# A nanobody against a Deinococcus DUF2087 protein

The nanobody covered a surface of short helices and connecting loops, where acidic side chains lay among small and hydrophobic ones. The target was a DUF2087 domain-containing protein from Deinococcus, possibly a single domain of it.

Target sequence: MSLTSLVQGSADVPFVEDPYEQRVLRAFLRGGKLLQIPAQRKKRDVVLRFLAGLFEPERRYPEAEVNALLGEYHPDFFTLRRELVGAGLLEREQGEYWRPEPTETPSRL

Starting nanobody: QVQLVESGGGLVQAGGTLKLSCAASGSISSFQAMAWYRQAPGKQRELVASIYRKGGTYYADSVKGRFTISKDNAENTLYLRMNSLKPEDTAVYYCKARTVIFSDRDSYWGQGTQVTVSS

Predicted complex (target, then binder):
């Protein structure tokens, strides 16, 4: 079994440790596609953080690569980019995108 | 843990073709992304090409039109076909895989394979 075979519906939904977040992702990701961006803020935050996780920290992405990554999940990658930038999960400048801060374990105090 | 082993590197004359392989120790069909990077002496490691779970691809401008990334889920292998090779393509080529989206610590790298393009 590969590392990713543990995910329920693993072809379509990645494993996440938080049960609430896993339920949100299962509800909004069908067939490996994002059905819609949730209207409810708590659920939207989960989906947008999931999408931001597609991007490696400390790396700048040209817009064409952002489109390819997000397009794997939804054909309207324009809307996804705007939502991610608007939520502060990506920043952009002159056609390049990046995560403003790491989403993995922060430095300990 | 995922192990990645690159092969297919070597010495080739400019204009030549090489095909790199990256064998994975697990199933690649559910990996979020796989990619080829390269590092020339004295330079930073740079992205060459990426392939995503459903087959979307990205190529660096310097290789677009000459290189093709592909994967074979049944053989758990990532490929890079390199055509029209130039001396500037000389580098160690590395395979990378991302297996878990919410944790960047689940990225895995191969050991690299040397590609040398002589003029």
């Amino acid at each position: 079994m590969s590392l990713t075979s543990l995910v329920q519906g693993s072809a379509d939904v990645p494993f996440v440790e938080d049960p609430y977040e896993q339920r949100v992702l299962r509800a909004f990701l069908r067939g490996g596609k994002l059905l819609q961006i949730p209207a409810q803020r708590k659920k939207r935050d989960v989906v947008l953080r999931f999408l931001a996780g597609l991007f490696e920290p400390e790396r700048r992405y040209p817009e064409a690569e952002v489109n390819a990554l997000l397009g794997e999940y939804h054909p309207d990658f324009f809307t996804l980019r705007r939502e991610l930038v608007g939520a502060g999960l990506l920043e952009r400048e002159q056609g390049e995108y990046w995560r403003p801060e790491p989403t993995e374990t922060p430095s300990r105090l | 843990q995922v192990q990645l082993v690159e092969s297919g590197g070597g010495l080739v004359q400019a204009g030549g073709t090489l095909k790199l392989s990256c064998a994975a120790s697990g199933s690649i069909s559910s990996f979020q992304a796989m990619a080829w990077y390269r590092q020339a002496p004295g330079k930073q490691r740079e992205l060459v090409a990426s392939i995503y779970r459903k087959g979307g691809t990205y190529y660096a401008d310097s290789v677009k039109g000459r290189f093709t990334i592909s994967k074979d889920n049944a053989e758990n292998t990532l490929y890079l076909r390199m055509n029209s090779l130039k001396p500037e393509d000389t580098a160690v080529y590395y395979c990378k895989a991302r297996t878990v989206i919410f944790s960047d610590r689940d990225s895995y790298w191969g050991q690299g394979t040397q590609v040398t393009v002589s003029s």

All structures and binding outcomes here came from prediction, and none was measured. Numbering runs sequentially along each chain and follows no antibody scheme. Each mutant was made from, and compared with, the best design up to that point, called the template.

## CDR2 against the target helix

The Y52W mutant ranked lower than the starting design. The binder's Y52, in CDR2, had hydrogen-bonded to target E65 and packed against E65, A68, L69 and E72 along one helix. With tryptophan, no reliable pose emerged. The larger indole may have been a poor fit for this surface, and tyrosine stayed.

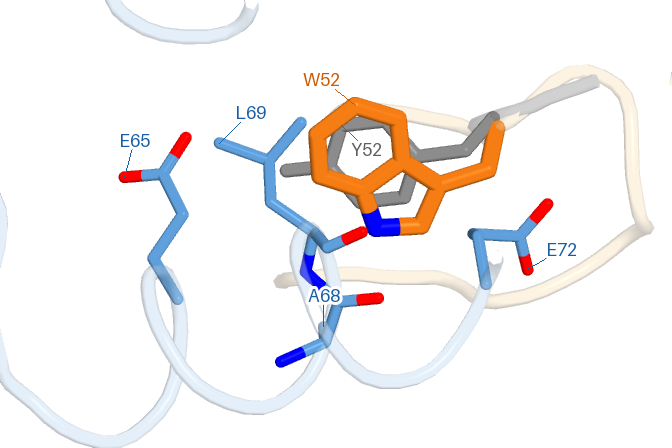
Y52W, overlaid on the earlier pose near target E65, A68, L69 and E72, with the old side chain gray, the new one orange and the target's residues blue. In every panel, a dashed line is a polar contact in that particular model; the text follows the consensus of the predictions, so the two can differ.

Y52F ranked higher and became the template. Phenylalanine kept the same packing partners but gave up the hydrogen bond to target E65, which bonded to binder S50 instead. In CDR3, binder S107 gained a hydrogen bond to target E56, and F102 traded target V16 for G53. The site apparently valued the ring, which could lie against alanine, leucine and the glutamate stems, more than the hydroxyl.

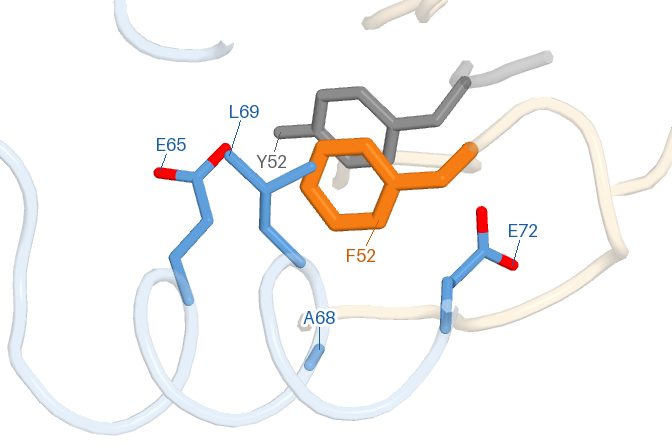
Y52F beside target E65, A68, L69 and E72.

## CDR2, CDR3 and the neighbouring loops

K54F/R98Y was predicted to be advantageous, and both replacements were carried forward. In CDR2, the binder's K54 had hydrogen-bonded to the backbone of target G32 and E72, but sat near the like charge of target K33. F54 lost those side-chain bonds, kept its own backbone bond to E72, and packed against G32, K33, E72 and Y73.

In CDR3, the binder's R98 had bonded to the backbone of target G53, L54 and F55 while lying close to target R99. Y98 kept the bonds to G53 and F55 and extended the packing from F55 and E56 to L54 and P57. Binder Q32 also gained contacts with target L54 and Y73, while I101 left L54 and F102 moved from G53 to F15. Both replacements plausibly exchanged charge repulsion for aromatic packing, but their contributions could not be separated.

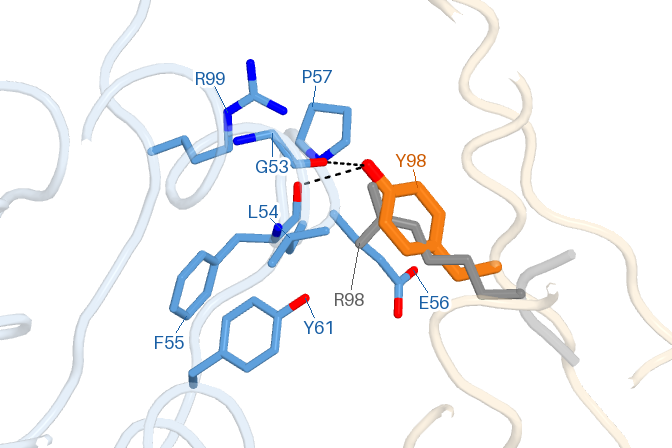
R98Y beside target G53, L54, F55, E56, P57, Y61 and R99.

G56S was predicted to be helpful and joined the template. The binder's glycine, in CDR2, had offered only a backbone hydrogen bond to target E72. Serine kept it and added packing against A68 and E72, although binder F52 lost its contact with E72. A short side chain seemed to fill a small gap against the helix.

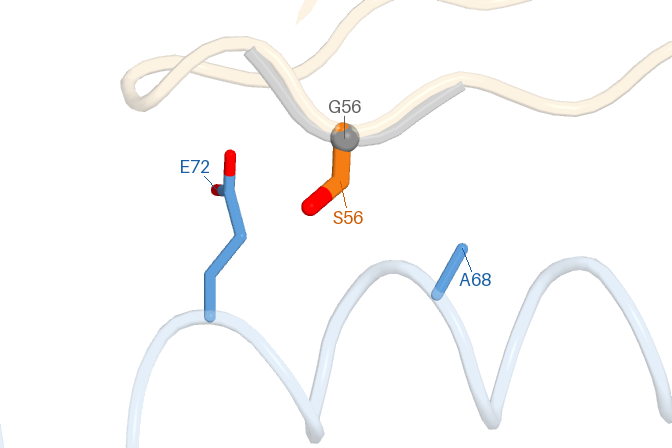
G56S beside target A68 and E72.

S56Y ranked far worse. Where serine had nestled against target A68 and E72, tyrosine left the complex without a dependable pose. With the binder's backbone close enough to bond to the helix, there was probably no room for a ring, so serine remained.

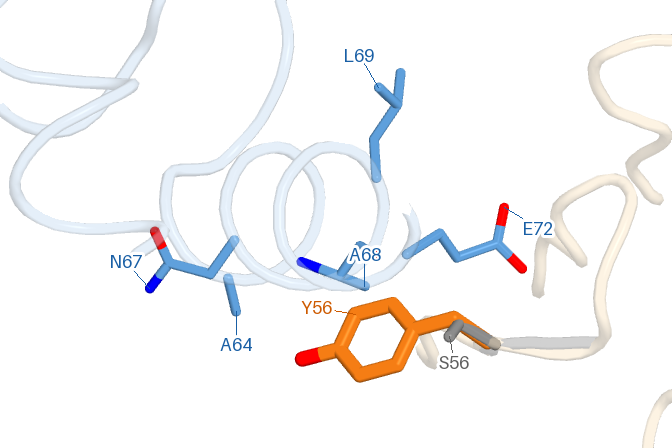
S56Y, overlaid on the template's pose near target A64, N67, A68, L69 and E72.

## CDR3 and CDR1 contacts

F102G was predicted to be tolerated, with no gain, and was not kept. The binder's F102, in CDR3, had packed against target F15, whereas glycine only grazed P14 and F15. Binder R105 also ceased to lie near target R99. Either the aromatic contact contributed little or the eased repulsion offset its loss.

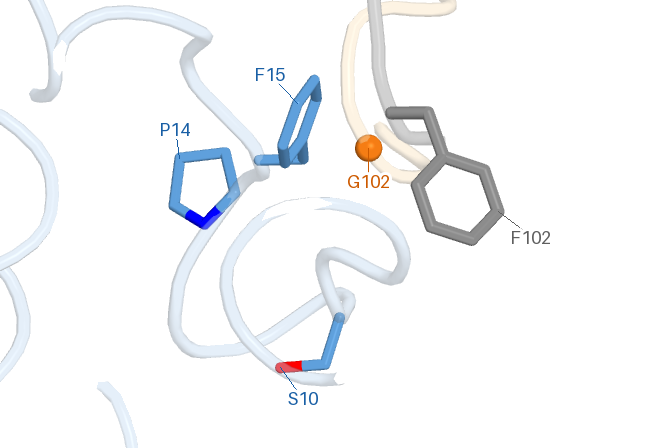
F102G near target S10, P14 and F15.

Q32P/R105H ranked level with the template, which stayed unchanged. In CDR1, proline retained the glutamine's packing on target L54 but could not make its hydrogen bond to Y73. In CDR3, histidine removed the like-charge pairing with target R99 and packed against P57. A loss and a gain may have cancelled, or neither may have mattered much.

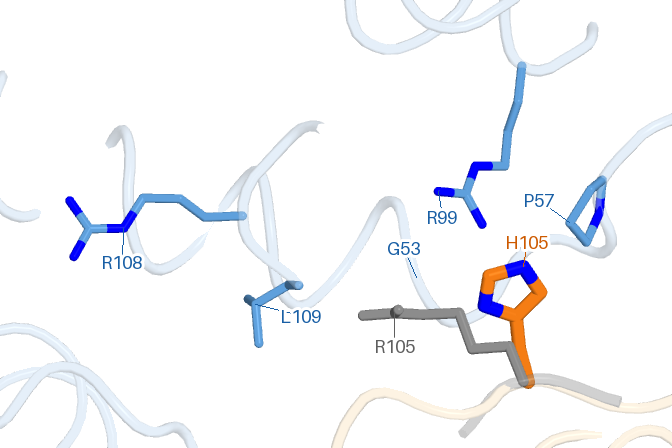
R105H near target G53, P57, R99, R108 and L109.

## Along CDR2 and across to CDR3

R53N/Y58W was predicted to be severely damaging and was dropped. In the template's CDR2, R53 formed a salt bridge with target D12 and a backbone hydrogen bond to E72, while Y58 lay against target P62, A64 and E65. The mutant could not be placed with confidence. Asparagine lacked the charge for the salt bridge and tryptophan may have crowded the start of the helix, but either or both could have been responsible.

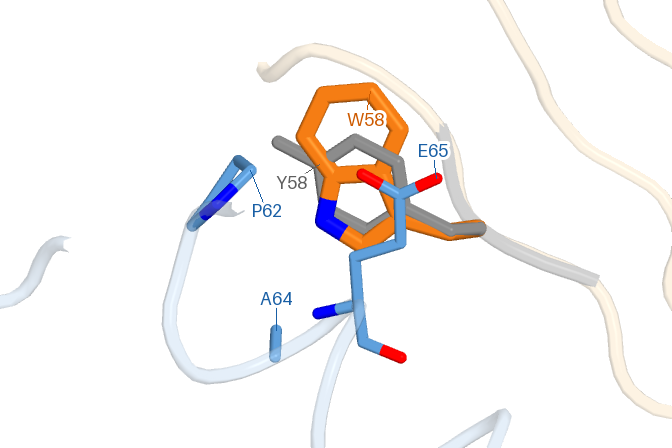
Y58W, overlaid on the template's pose near target P62, A64 and E65.

S56L ranked far lower, so serine was retained. Its snug contact with target A68 and E72 gave way to an uncertain pose. Since leucine and tyrosine both fared poorly while serine improved on glycine, size was the likeliest constraint at this binder position.

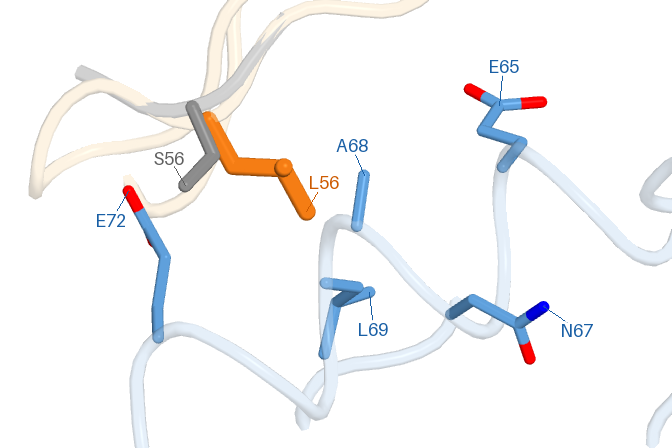
S56L, overlaid on the template's pose near target E65, N67, A68, L69 and E72.

T57D/Y98F was predicted to be very harmful and was discarded. The binder's T57, in CDR2, had only brushed target A68, while Y98 had packed along target L54 to P57 and bonded to the backbone of G53 and F55. No trustworthy pose was found for the mutant. Phenylalanine lacked the hydroxyl for those bonds, and aspartate brought negative charge toward an acidic helix. Neither replacement was tested alone, so the cause remained open.

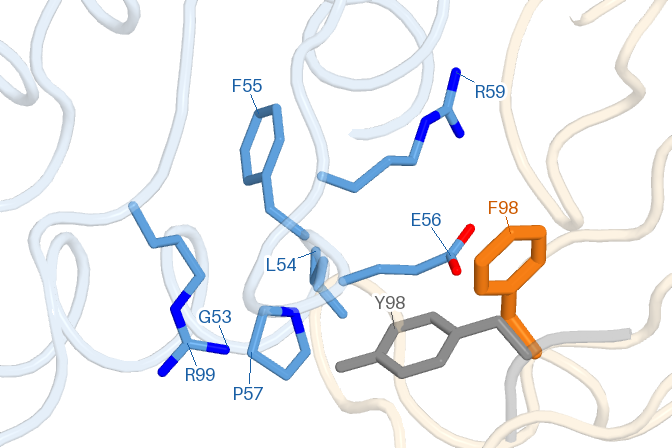
Y98F, overlaid on the template's pose near target G53, L54, F55, E56, P57, R59 and R99.

## CDR1 and the length of CDR3

A33S was predicted to be harmless but no improvement, and alanine stayed. This CDR1 residue had no stable contact with the target, and serine came only into marginal reach of target E56. The added hydroxyl apparently found no firm partner.

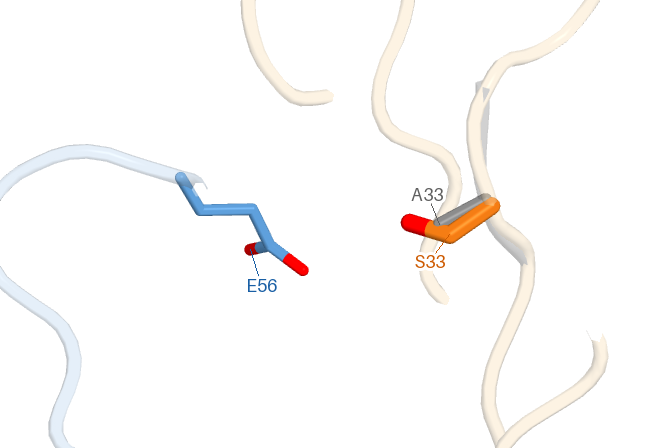
A33S near target E56.

S103G left the ranking essentially unchanged and was not adopted. The binder's serine, in CDR3, had made no lasting contact, and glycine merely skimmed target R108. Any added loop flexibility seemed to matter little.

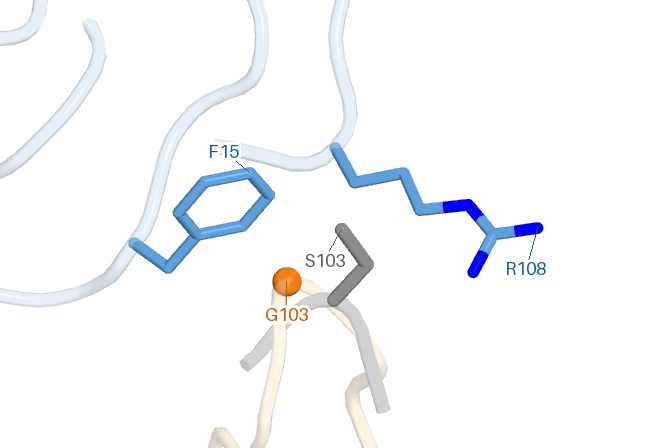
S103G near target F15 and R108.

With D104R, the mutant again ranked about the same, and the template stood. In the starting design, this CDR3 aspartate had packed on target P57 and formed a salt bridge with target R99, but those contacts were gone in the template. Arginine made no consistent contact either, which probably explained why reversing the charge had so little effect.

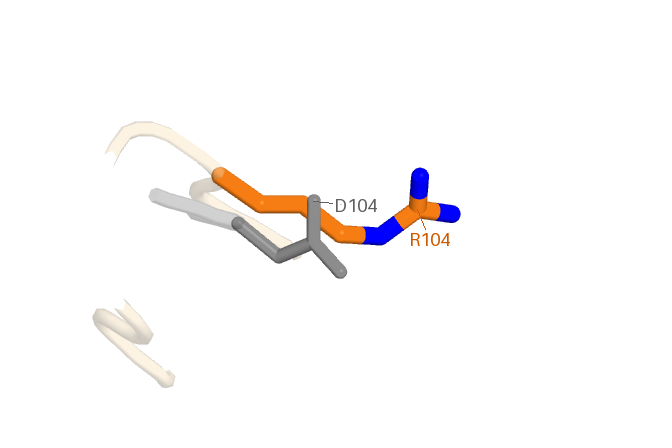
D104R, with no target residue close enough to be drawn.

T99R was predicted to be neutral and was left out. Neither threonine nor arginine at this CDR3 position of the binder engaged the target steadily, so the longer, charged side chain seemed to have nothing to act on.

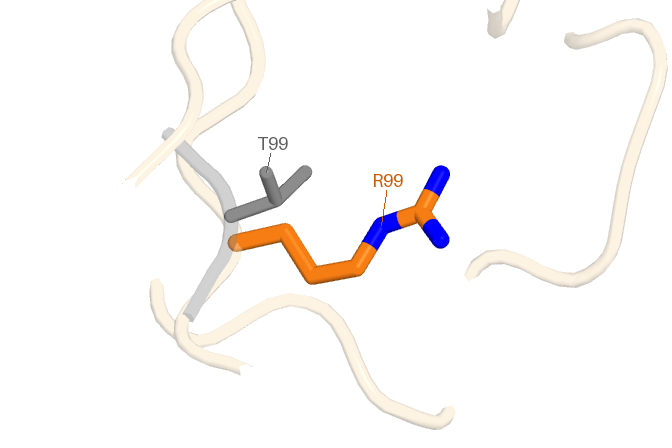
T99R, with no target residue near enough to be shown.

F102M ranked alongside the template, and phenylalanine stayed. Methionine packed against target F15, as the ring had. Together with the glycine mutant, this suggested that the position asked for no particular side chain.

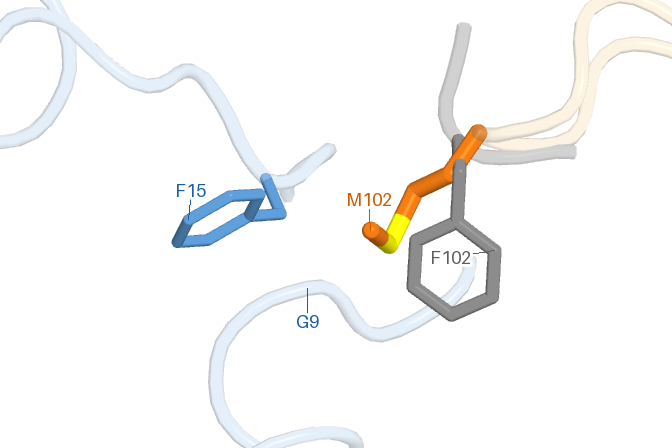
F102M near target G9 and F15.

## The helix face at L69

F52G ranked worse and was not kept. The binder's ring had covered target E65, A68 and L69, whereas glycine made only glancing contact with L69 and E72. A new contact between binder V100 and target G53 did not compensate. With tryptophan also ranking lower earlier, a single six-membered ring appeared to be the best size tried.

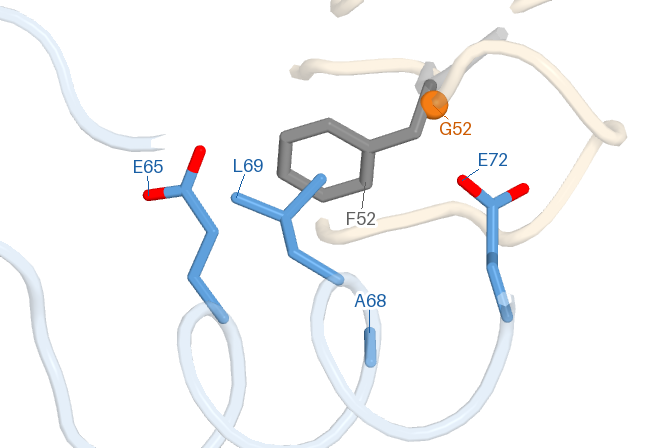
F52G near target E65, A68, L69 and E72.

## The interface as a whole

The best design carried Y52F/K54F/G56S/R98Y. It ranked far higher than the starting nanobody, and its interface was predicted with confidence.

Final nanobody: QVQLVESGGGLVQAGGTLKLSCAASGSISSFQAMAWYRQAPGKQRELVASIFRFGSTYYADSVKGRFTISKDNAENTLYLRMNSLKPEDTAVYYCKAYTVIFSDRDSYWGQGTQVTVSS

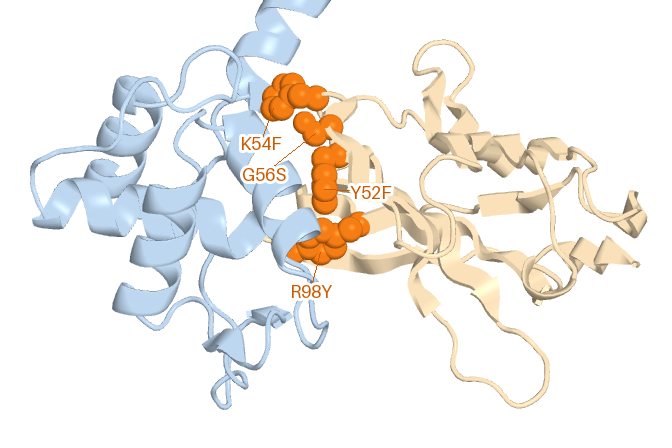
The final complex, with the target pale blue, the binder pale orange and the side chains that differ from the start shown as orange spheres.

The predictions favored a CDR2 fitted closely to the target helix from A64 to Y73, with the backbone of binder residues 53 to 56 hydrogen-bonding to E72. They preferred phenylalanine at binder position 52, over E65, A68 and L69, and a side chain as small as serine at 56. They also favored F54 and Y98 as a pair, the first against target G32, E72 and Y73 and the second along G53 to P57.

Supporting contacts in the final model, none tested in isolation, included salt bridges from binder R53 to target D12 and from binder K96 to target E56. Binder S50 bonded to target E65, framework Y37 bonded to target R59, and binder Y58 packed at target P62, A64 and E65. Binder positions 33, 99, 102, 103 and 104 were indifferent to the replacements tried.

The predictions argued against tryptophan or glycine at 52, bulky residues at 56, and the pairs R53N/Y58W and T57D/Y98F. More tentatively, they favored keeping positive side chains at binder positions 54 and 98 away from target K33 and R99.